Side-chain replacements in a minibinder against an LVIVD repeat protein

The target was an LVIVD repeat protein from a bioreactor metagenome, possibly just one domain of it.

Target sequence: MQVFDLSGVSPQRVVESLPVGFNVETIFSYGNHLFLGTPTGMLIYSVENPVSPVWKSTITHAYGCDPVVVADDIAYVTVRSGNECGQEDNELIVIDVSDKEKPQRIKSYPMNGPKGLGIDNKTLFVCDNGLKVYDVTDVTAIDKHLIKHFSTGFDGYDVIPYNNVLMMIADDGIHQYDYSDLQNIVPISHIKINQSK

Starting binder: SNRELVDNLQVILEDADDRRFLSPAAIAEMKEILVDRPFPLVVLVGEVFTLGGRTYEVVISKWRRHEGRPILPLVLRRR

Backbone model:
């Protein structure tokens, strides 16, 4: 009888090929799940076992040409008019994803022409005519809890908040802000990137 | 293939002082690891990479296309 000890071998966290075709526009990693944006809807996969990803659900009305972020089992999706999916609405869609098999749309909010978004706890950052900052503690009243709306002077198209530093991605590089005081978000730096042609 | 996405990789460090250890060679090595992954590219939160002799954990992973252009920002924290 042979007994082999495999302790000390770290499992690879590389996800096997997902059966989602060629039209995936965005992917967001959240715990043991993936949220995928496609032209036909938002997909949720479990990757608790990365070598055997498991489809959980599809939300067919959330057109997936636009970004998704997830925090506290709430998914936030912006939809922009004239995107590659041919959508005519501008909105923020809020989805309860606590049951990954049965996601439930909570509410949608009109927006101006939203692009990327980022979430830190209960603070939602949206690139929409500058930068909009919301308290999302009450997901049914997000429009009543706009903390700040900033003119940035440039066209940012994605934001990543982390550890009180907000990274805003634009054609002219990455703009960084300190958001430790949401009433006084201040620039830190601008890491310039030459335009690619 | 994942080449277009990987060519647009943006590594963002929690501690800006660690940027001195992100040599072009370290970034190129990470790109080679990622480009060989199954399509579509997935990088999970909690994945660990060794860059310039230091170990980093992915704390934010998302990628998207914006008007056809891929964007792959990864936020890393030193372990």
């Amino acid at each position: 009888m042979q007994v082999f000890d495999l302790s000390g071998v770290s499992p690879q966290r590389v996800v096997e090929s997902l059966p989602v075709g060629f039209n995936v526009e965005t992917i967001f990693s959240y715990g043991n799940h993936l949220f995928l944006g496609t032209p036909t809807g938002m997909l949720i996969y479990s990757v608790e076992n990365p070598v055997s990803p498991v489809w959980k659900s599809t939300i067919t009305h959330a057109y997936g040409c636009d970004p998704v972020v997830v925090a506290d089992d709430i998914a936030y999706v912006t939809v922009r008019s004239g995107n590659e999916c041919g959508q005519e609405d501008n909105e923020l869609i809020v989805i309860d994803v606590s049951d990954k098999e049965k996601p439930q749309r909570i509410k949608s909010y009109p927006m101006n022409g939203p692009k990327g978004l980022g979430i830190d706890n209960k603070t939602l950052f949206v690139c929409d005519n500058g930068l909009k900052v919301y308290d999302v503690t009450d997901v049914t009243a997000i429009d009543k809890h706009l903390i700040k709306h900033f003119s940035t002077g440039f066209d940012g198209y994605d934001v990543i908040p982390y550890n009180n530093v907000l990274m805003m991605i634009a054609d002219d590089g990455i703009h960084q802000y300190d958001y430790s005081d949401l009433q006084n978000i201040v620039p830190i730096s601008h890491i310039k990137i030459n335009q690619s042609k | 293939s994942n080449r277009e996405l990987v060519d647009n990789l943006q590594v963002i460090l929690e501690d800006a002082d660690d940027r001195r250890f992100l040599s072009p060679a370290a970034i190129a090595e990470m790109k080679e690891i990622l480009v060989d992954r199954p399509f579509p590219l997935v990088v999970l939160v909690g994945e660990v990479f060794t860059l310039g002799g230091r170990t980093y954990e992915v704390v934010i992973s998302k990628w998207r296309r914006h008007e056809g252009r891929p964007i792959l920002p990864l936020v890393l924290r030193r372990r």

Nothing was measured in the lab: every structure was computed, and every effect was judged from the predicted interface.

The first mutant carried glutamine in place of the binder's Phe39, and it came out ahead in the prediction. This loop phenylalanine had only grazed the target's Ser17, Gly21 and Phe22, and glutamine merely brushed Ser17. The ring seemed dispensable, although no new contact explained the gain. This mutant became the parent.

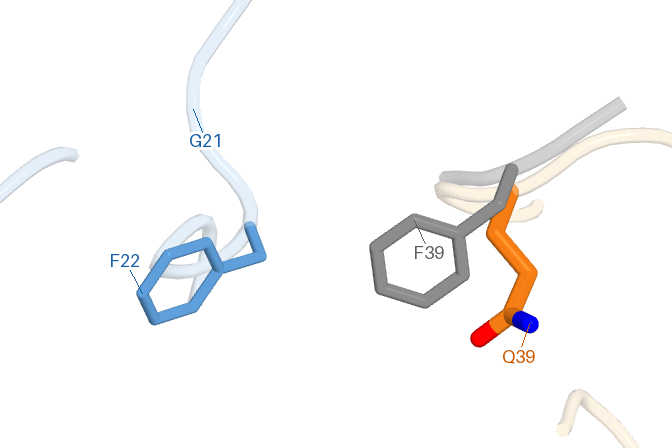
Glutamine in place of Phe39 near target Gly21 and Phe22, with the old side chain gray, the new one orange and target residues blue. Dashes in these pictures mark polar contacts in a single prediction; a bond that most other predictions lack is treated as absent in the text.

Tyrosine in place of Asp17 gave a large predicted loss. The loop aspartate had no steady partner, whereas tyrosine lay against the target's Asp178 and hydrogen-bonded to it. However, the binder shifted, and its Pro40 and His66 lost packing. The new bond may have come at the expense of the overall fit.

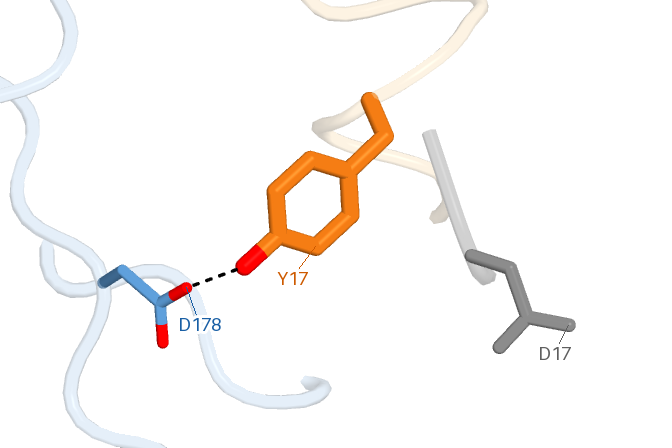
Tyrosine in place of Asp17 beside target Asp178, with the old binder laid onto the new pose.

With serine in place of Val45, the binder came out behind in the prediction. Valine had packed on the target's Ser29 while its backbone hydrogen-bonded to Ser29 and Arg13. Serine added a side-chain bond to Ser29 but gave up the packing and the Arg13 bond, apparently a poor exchange for this loop.

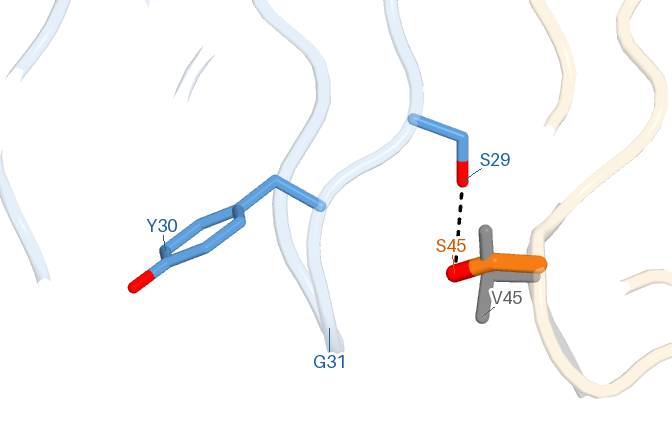
Serine in place of Val45, with target Ser29, Tyr30 and Gly31.

Asparagine in place of Glu47, on the binder's third strand, was predicted to be very damaging. Glutamate had made only glancing contact with the target's Gln12 and Arg13. In a shifted pose, asparagine packed on target Asp5 and Leu6 and bonded to the Leu6 backbone, while binder residues Arg37, Pro38 and Val42 lost earlier contacts.

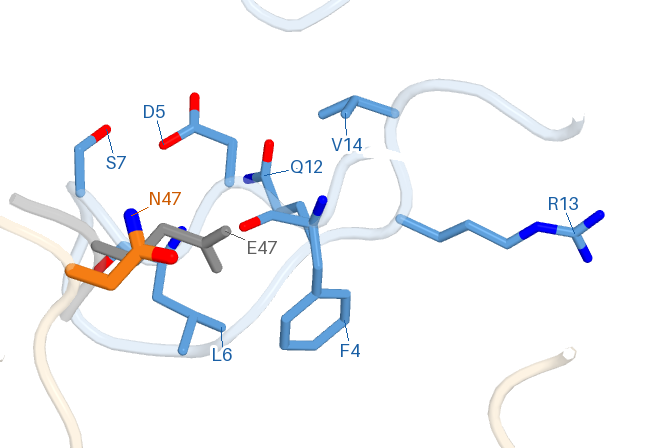
Asparagine in place of Glu47, with target residues including Asp5, Leu6, Gln12 and Arg13.

Aspartate in place of Glu47 brought a predicted loss. It kept the negative charge on a shorter side chain, but found no steady contact with the target, and the pose moved again.

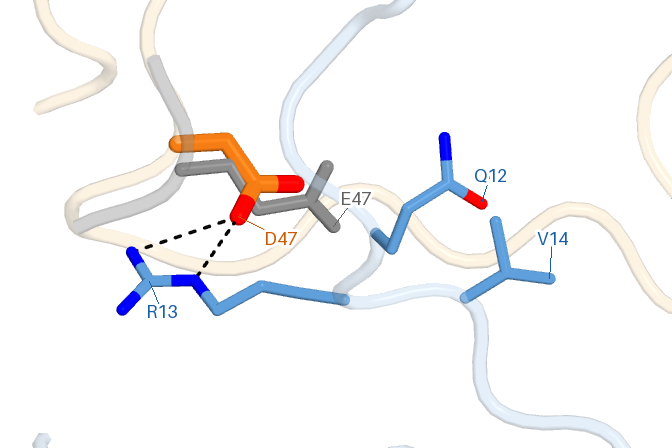
Aspartate in place of Glu47, with target Gln12, Arg13 and Val14.

Glutamine in place of Glu47 came out far behind in the prediction. It had glutamate's length without the charge, and it too shifted the pose and lacked a steady partner. Since both neutral amides fared worse than aspartate, a negative charge near the target's Arg13 probably mattered, with glutamate's reach helping. The parent kept Glu47.

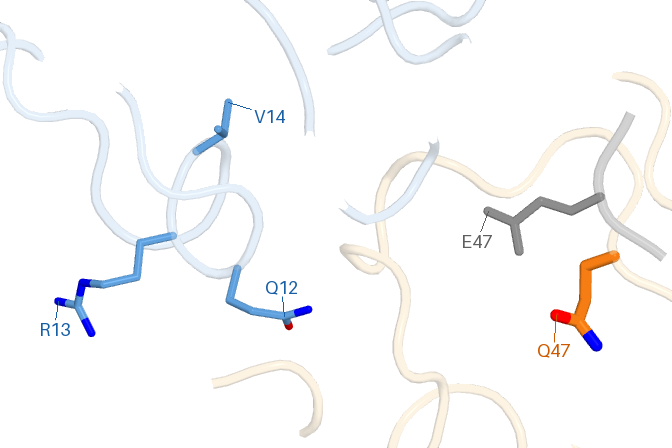
Glutamine in place of Glu47, with target Gln12, Arg13 and Val14.

Methionine in place of Leu41 was predicted to be advantageous. Leucine had hardly reached the target's Ile27 from its loop, whereas the longer, more flexible methionine packed against it. The binder's Phe21 also gained contact with target Ile174. Better hydrophobic packing plausibly outweighed the contacts lost by binder Pro38 and Pro40, and this mutant became the parent, now carrying Gln39 and Met41.

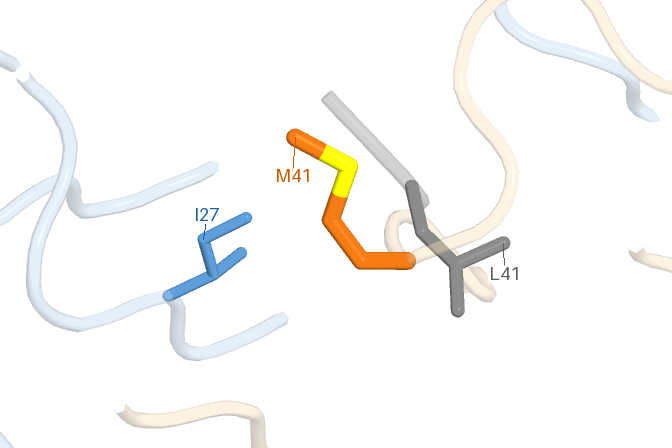
Methionine in place of Leu41, beside target Ile27.

A predicted gain came with glutamate in place of Asp36, in the binder's second helix. Neither residue touched the target steadily, though binder Gln10 and Lys62 gained packing on target Ile193 and Ile160, respectively. Glutamate generally suits a helix better than aspartate, so the benefit may have arisen within the binder. Glu36 was carried forward into the new parent.

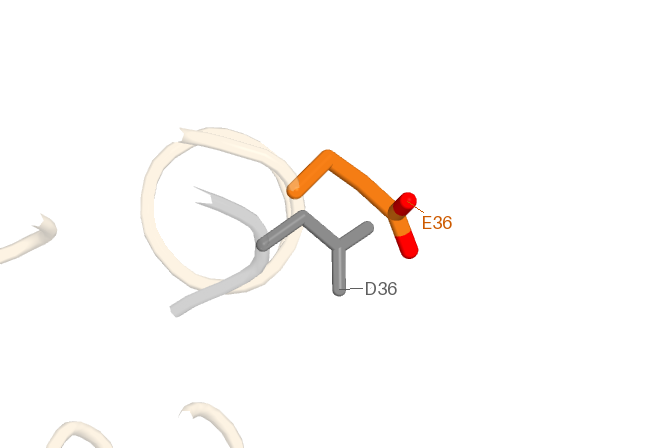
Glutamate in place of Asp36, with no target residue close enough to draw.

Leucine in place of Val75, on the fifth strand, caused a large predicted loss. Both side chains packed on the target's Tyr162, but the salt bridges from binder Arg19 to target Asp178 and from binder Arg64 to target Asp158 disappeared. Valine is compact and well suited to strands, and the bulkier leucine may have disturbed how this face of the binder sat.

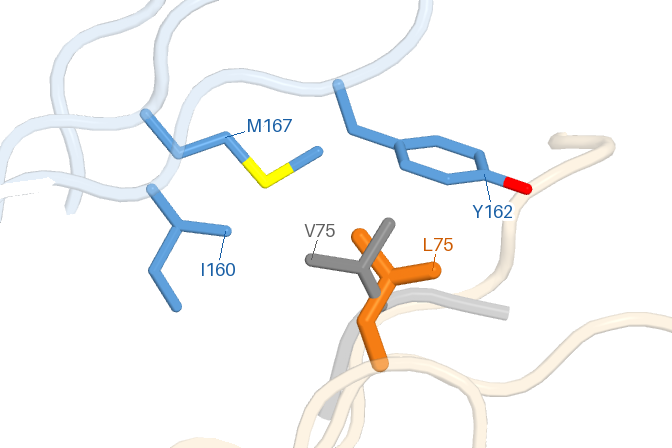
Leucine in place of Val75, with target Ile160, Tyr162 and Met167.

Lysine in place of Phe21 was predicted to be damaging. From the binder's second strand, phenylalanine had covered the target's Met167, Ile174, Gln176 and Ile191, while lysine only skimmed Ile191. A flexible, charged side chain was evidently a poor match for this largely hydrophobic patch.

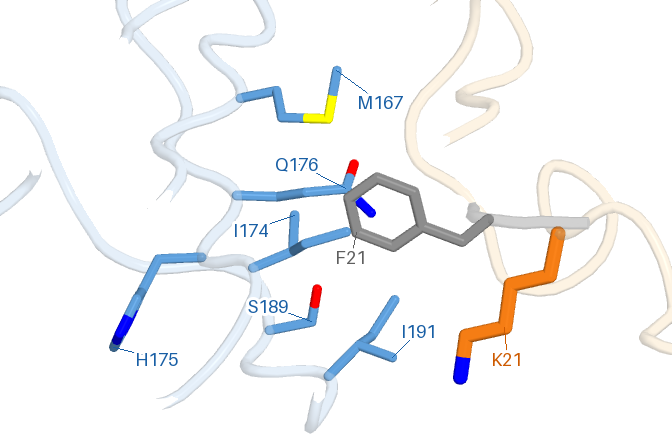
Lysine in place of Phe21, with target residues including Met167, Ile174, Gln176 and Ile191.

Isoleucine in place of Phe21 was predicted to be tolerated, with no clear change. It lost the target's Met167 but still packed on Ile174, Gln176 and Ile191. Taken with the lysine result, this suggested that the position needed hydrophobic bulk more than an aromatic ring. Phe21 stayed in the parent.

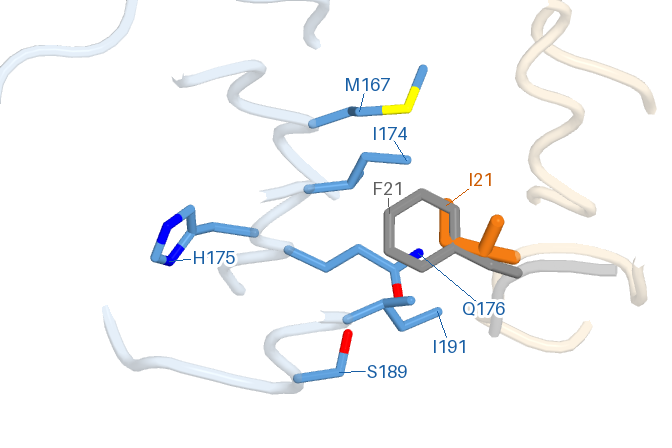
Isoleucine in place of Phe21, with target residues including Met167, Ile174, Gln176 and Ile191.

The mutant with alanine in place of Val43 fell far behind in the prediction. Both residues made only marginal contact with the target's Ser29, so direct contacts did not explain the result. Binder Ile12 and Glu14 lost packing elsewhere, hinting that this loop valine helped hold the binder in shape.

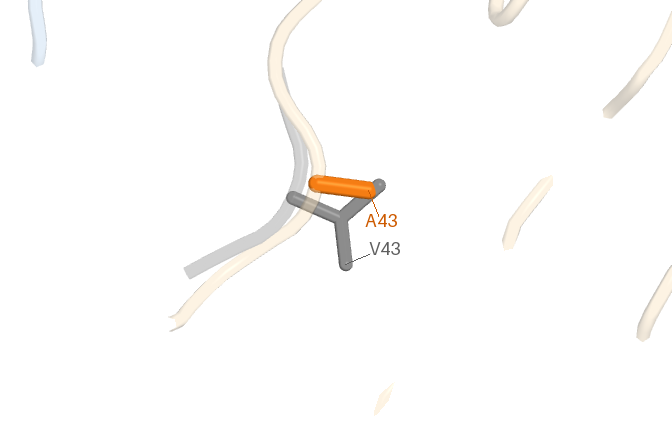
Alanine in place of Val43, with no target residue close enough to draw.

Aspartate in place of Leu74 produced a large predicted loss. Leucine had scarcely touched the target's Met167, and the mutant could not be placed on the target with confidence, so its contacts could not be read. Strand side chains alternate in direction, and with binder Pro73 and Val75 facing the target, Leu74 probably pointed into the binder, where a charge would be costly.

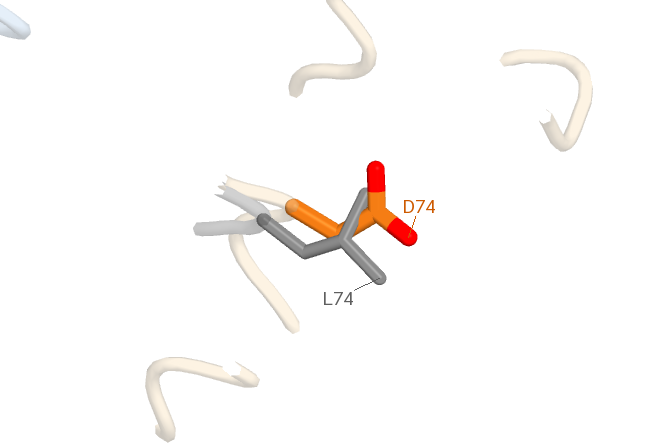
Aspartate in place of Leu74, with no target residue close enough to draw.

Tryptophan in place of Arg64, on the fourth strand, was predicted to be severely damaging. Arginine had packed on the target's Pro67 and Asp158, bonded to the Tyr157 backbone and formed a salt bridge with Asp158. Tryptophan spread onto target Thr26, Lys115 and Gly116 as well and hydrogen-bonded to Asp158, but it lost the salt bridge and the Tyr157 bond. Wider coverage apparently could not replace those polar interactions.

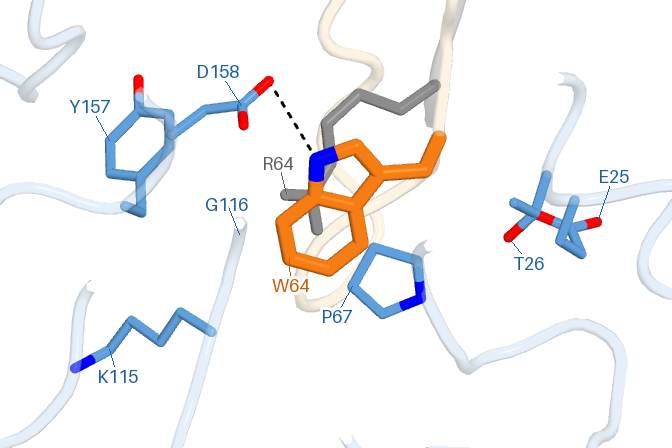
Tryptophan in place of Arg64, with target residues including Thr26, Pro67, Lys115, Tyr157 and Asp158.

Isoleucine in place of Gln39 came out level in the prediction. Glutamine had lightly touched the target's stretch from Val15 to Val20, while isoleucine packed on Leu18. Because a hydrophobic residue did about as well, the earlier gain here more likely came from removing phenylalanine than from adding polarity. The parent retained Gln39.

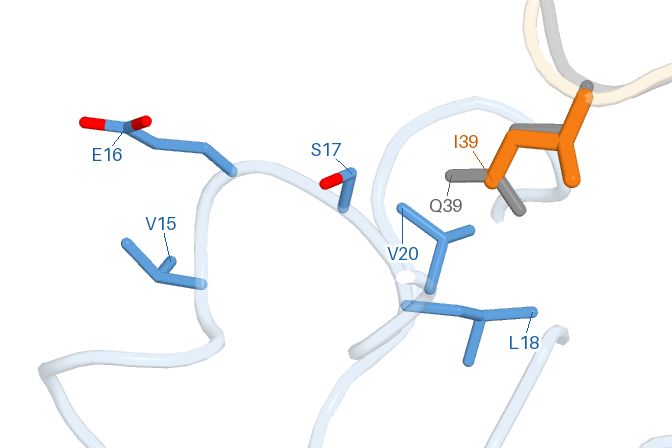
Isoleucine in place of Gln39, with target Val15, Glu16, Ser17, Leu18 and Val20.

Histidine in place of Asn8 was also predicted to be tolerated. Neither residue made steady contact with the target from the binder's first helix, which fitted the lack of change, and the parent stayed as it was.

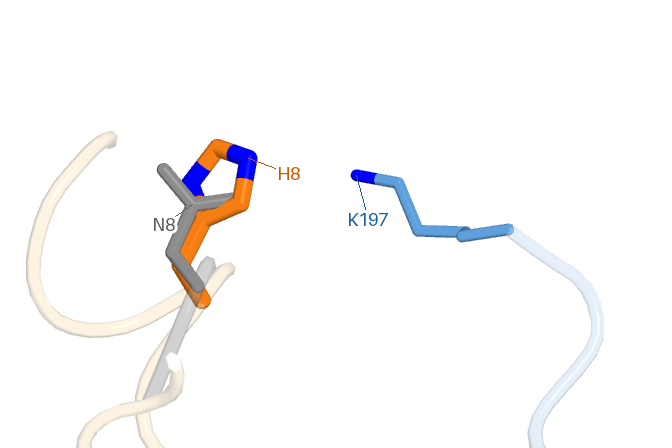
Histidine in place of Asn8, near target Lys197.

Histidine in place of Gly68 led to a large predicted loss. Glycine had just grazed the target's Glu84. Histidine packed on target Tyr157, but binder Ile12 and Glu14 lost some of their contacts. The turn between the fourth and fifth strands may have needed a backbone shape that glycine adopts most easily.

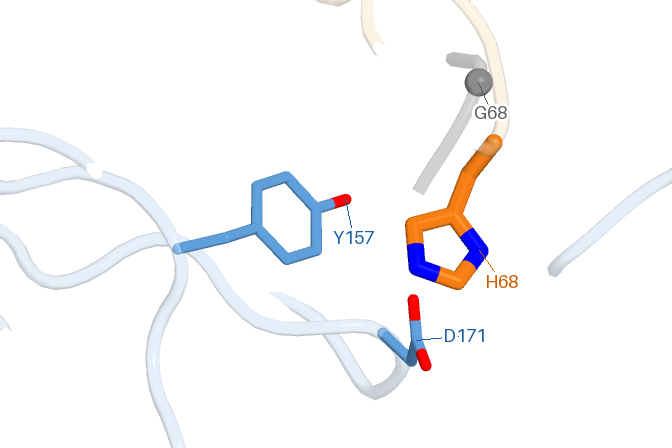
Histidine in place of Gly68, with target Tyr157 and Asp171 and the old binder laid onto the new pose.

The best design overall combined Glu36, Gln39 and Met41. It came out far ahead of the starting binder in the prediction, with a confidently modelled interface.

Final binder: SNRELVDNLQVILEDADDRRFLSPAAIAEMKEILVERPQPMVVLVGEVFTLGGRTYEVVISKWRRHEGRPILPLVLRRR

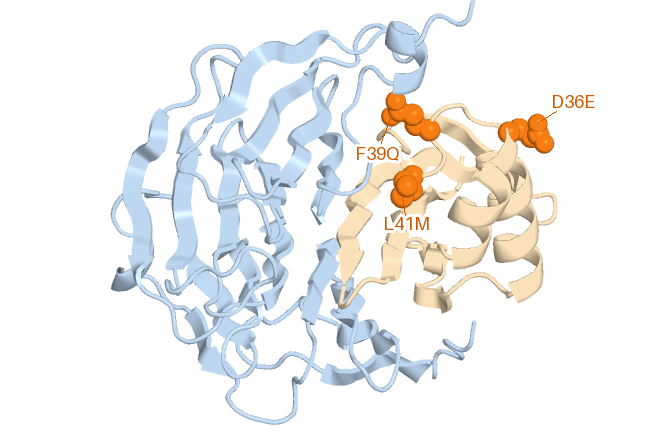
The whole final complex, with the target pale blue, the binder pale orange and side chains that differ from the start as orange spheres.

The predictions favored a binder built around its fourth strand, where Ser61, Trp63 and Arg65 paired their backbones with the target's Ser29, Ile27 and Glu25. Positive side chains suited this region: binder Lys62 and Arg64 formed salt bridges with target Asp158, as did binder Arg65 with target Glu25. Farther away, binder Arg19 paired with target Asp178.

Around that strand, the predictions favored hydrophobic packing. Binder Ile12, Phe21 and Pro73 shared the target surface formed by Ile160, Met167, Ile169, Ile174 and Ile191, with isoleucine also acceptable at position 21. A compact valine at binder position 75 suited target Tyr162. In the binder's loop, Val42 and Leu44 covered target Leu34, Val45 rested on target Ser29, and methionine was preferred to leucine at position 41. Glutamate was favored at binder positions 36 and 47, and glutamine or isoleucine at 39.

The predictions argued against putting a charge at binder position 21 or 74, neutralizing Glu47, shrinking Val43 or Val45, and adding bulk at position 17, 68 or 75. They also disfavored trading Arg64's salt bridge for an aromatic ring. A new local contact was often not enough, and several residues that hardly touched the target proved worth keeping.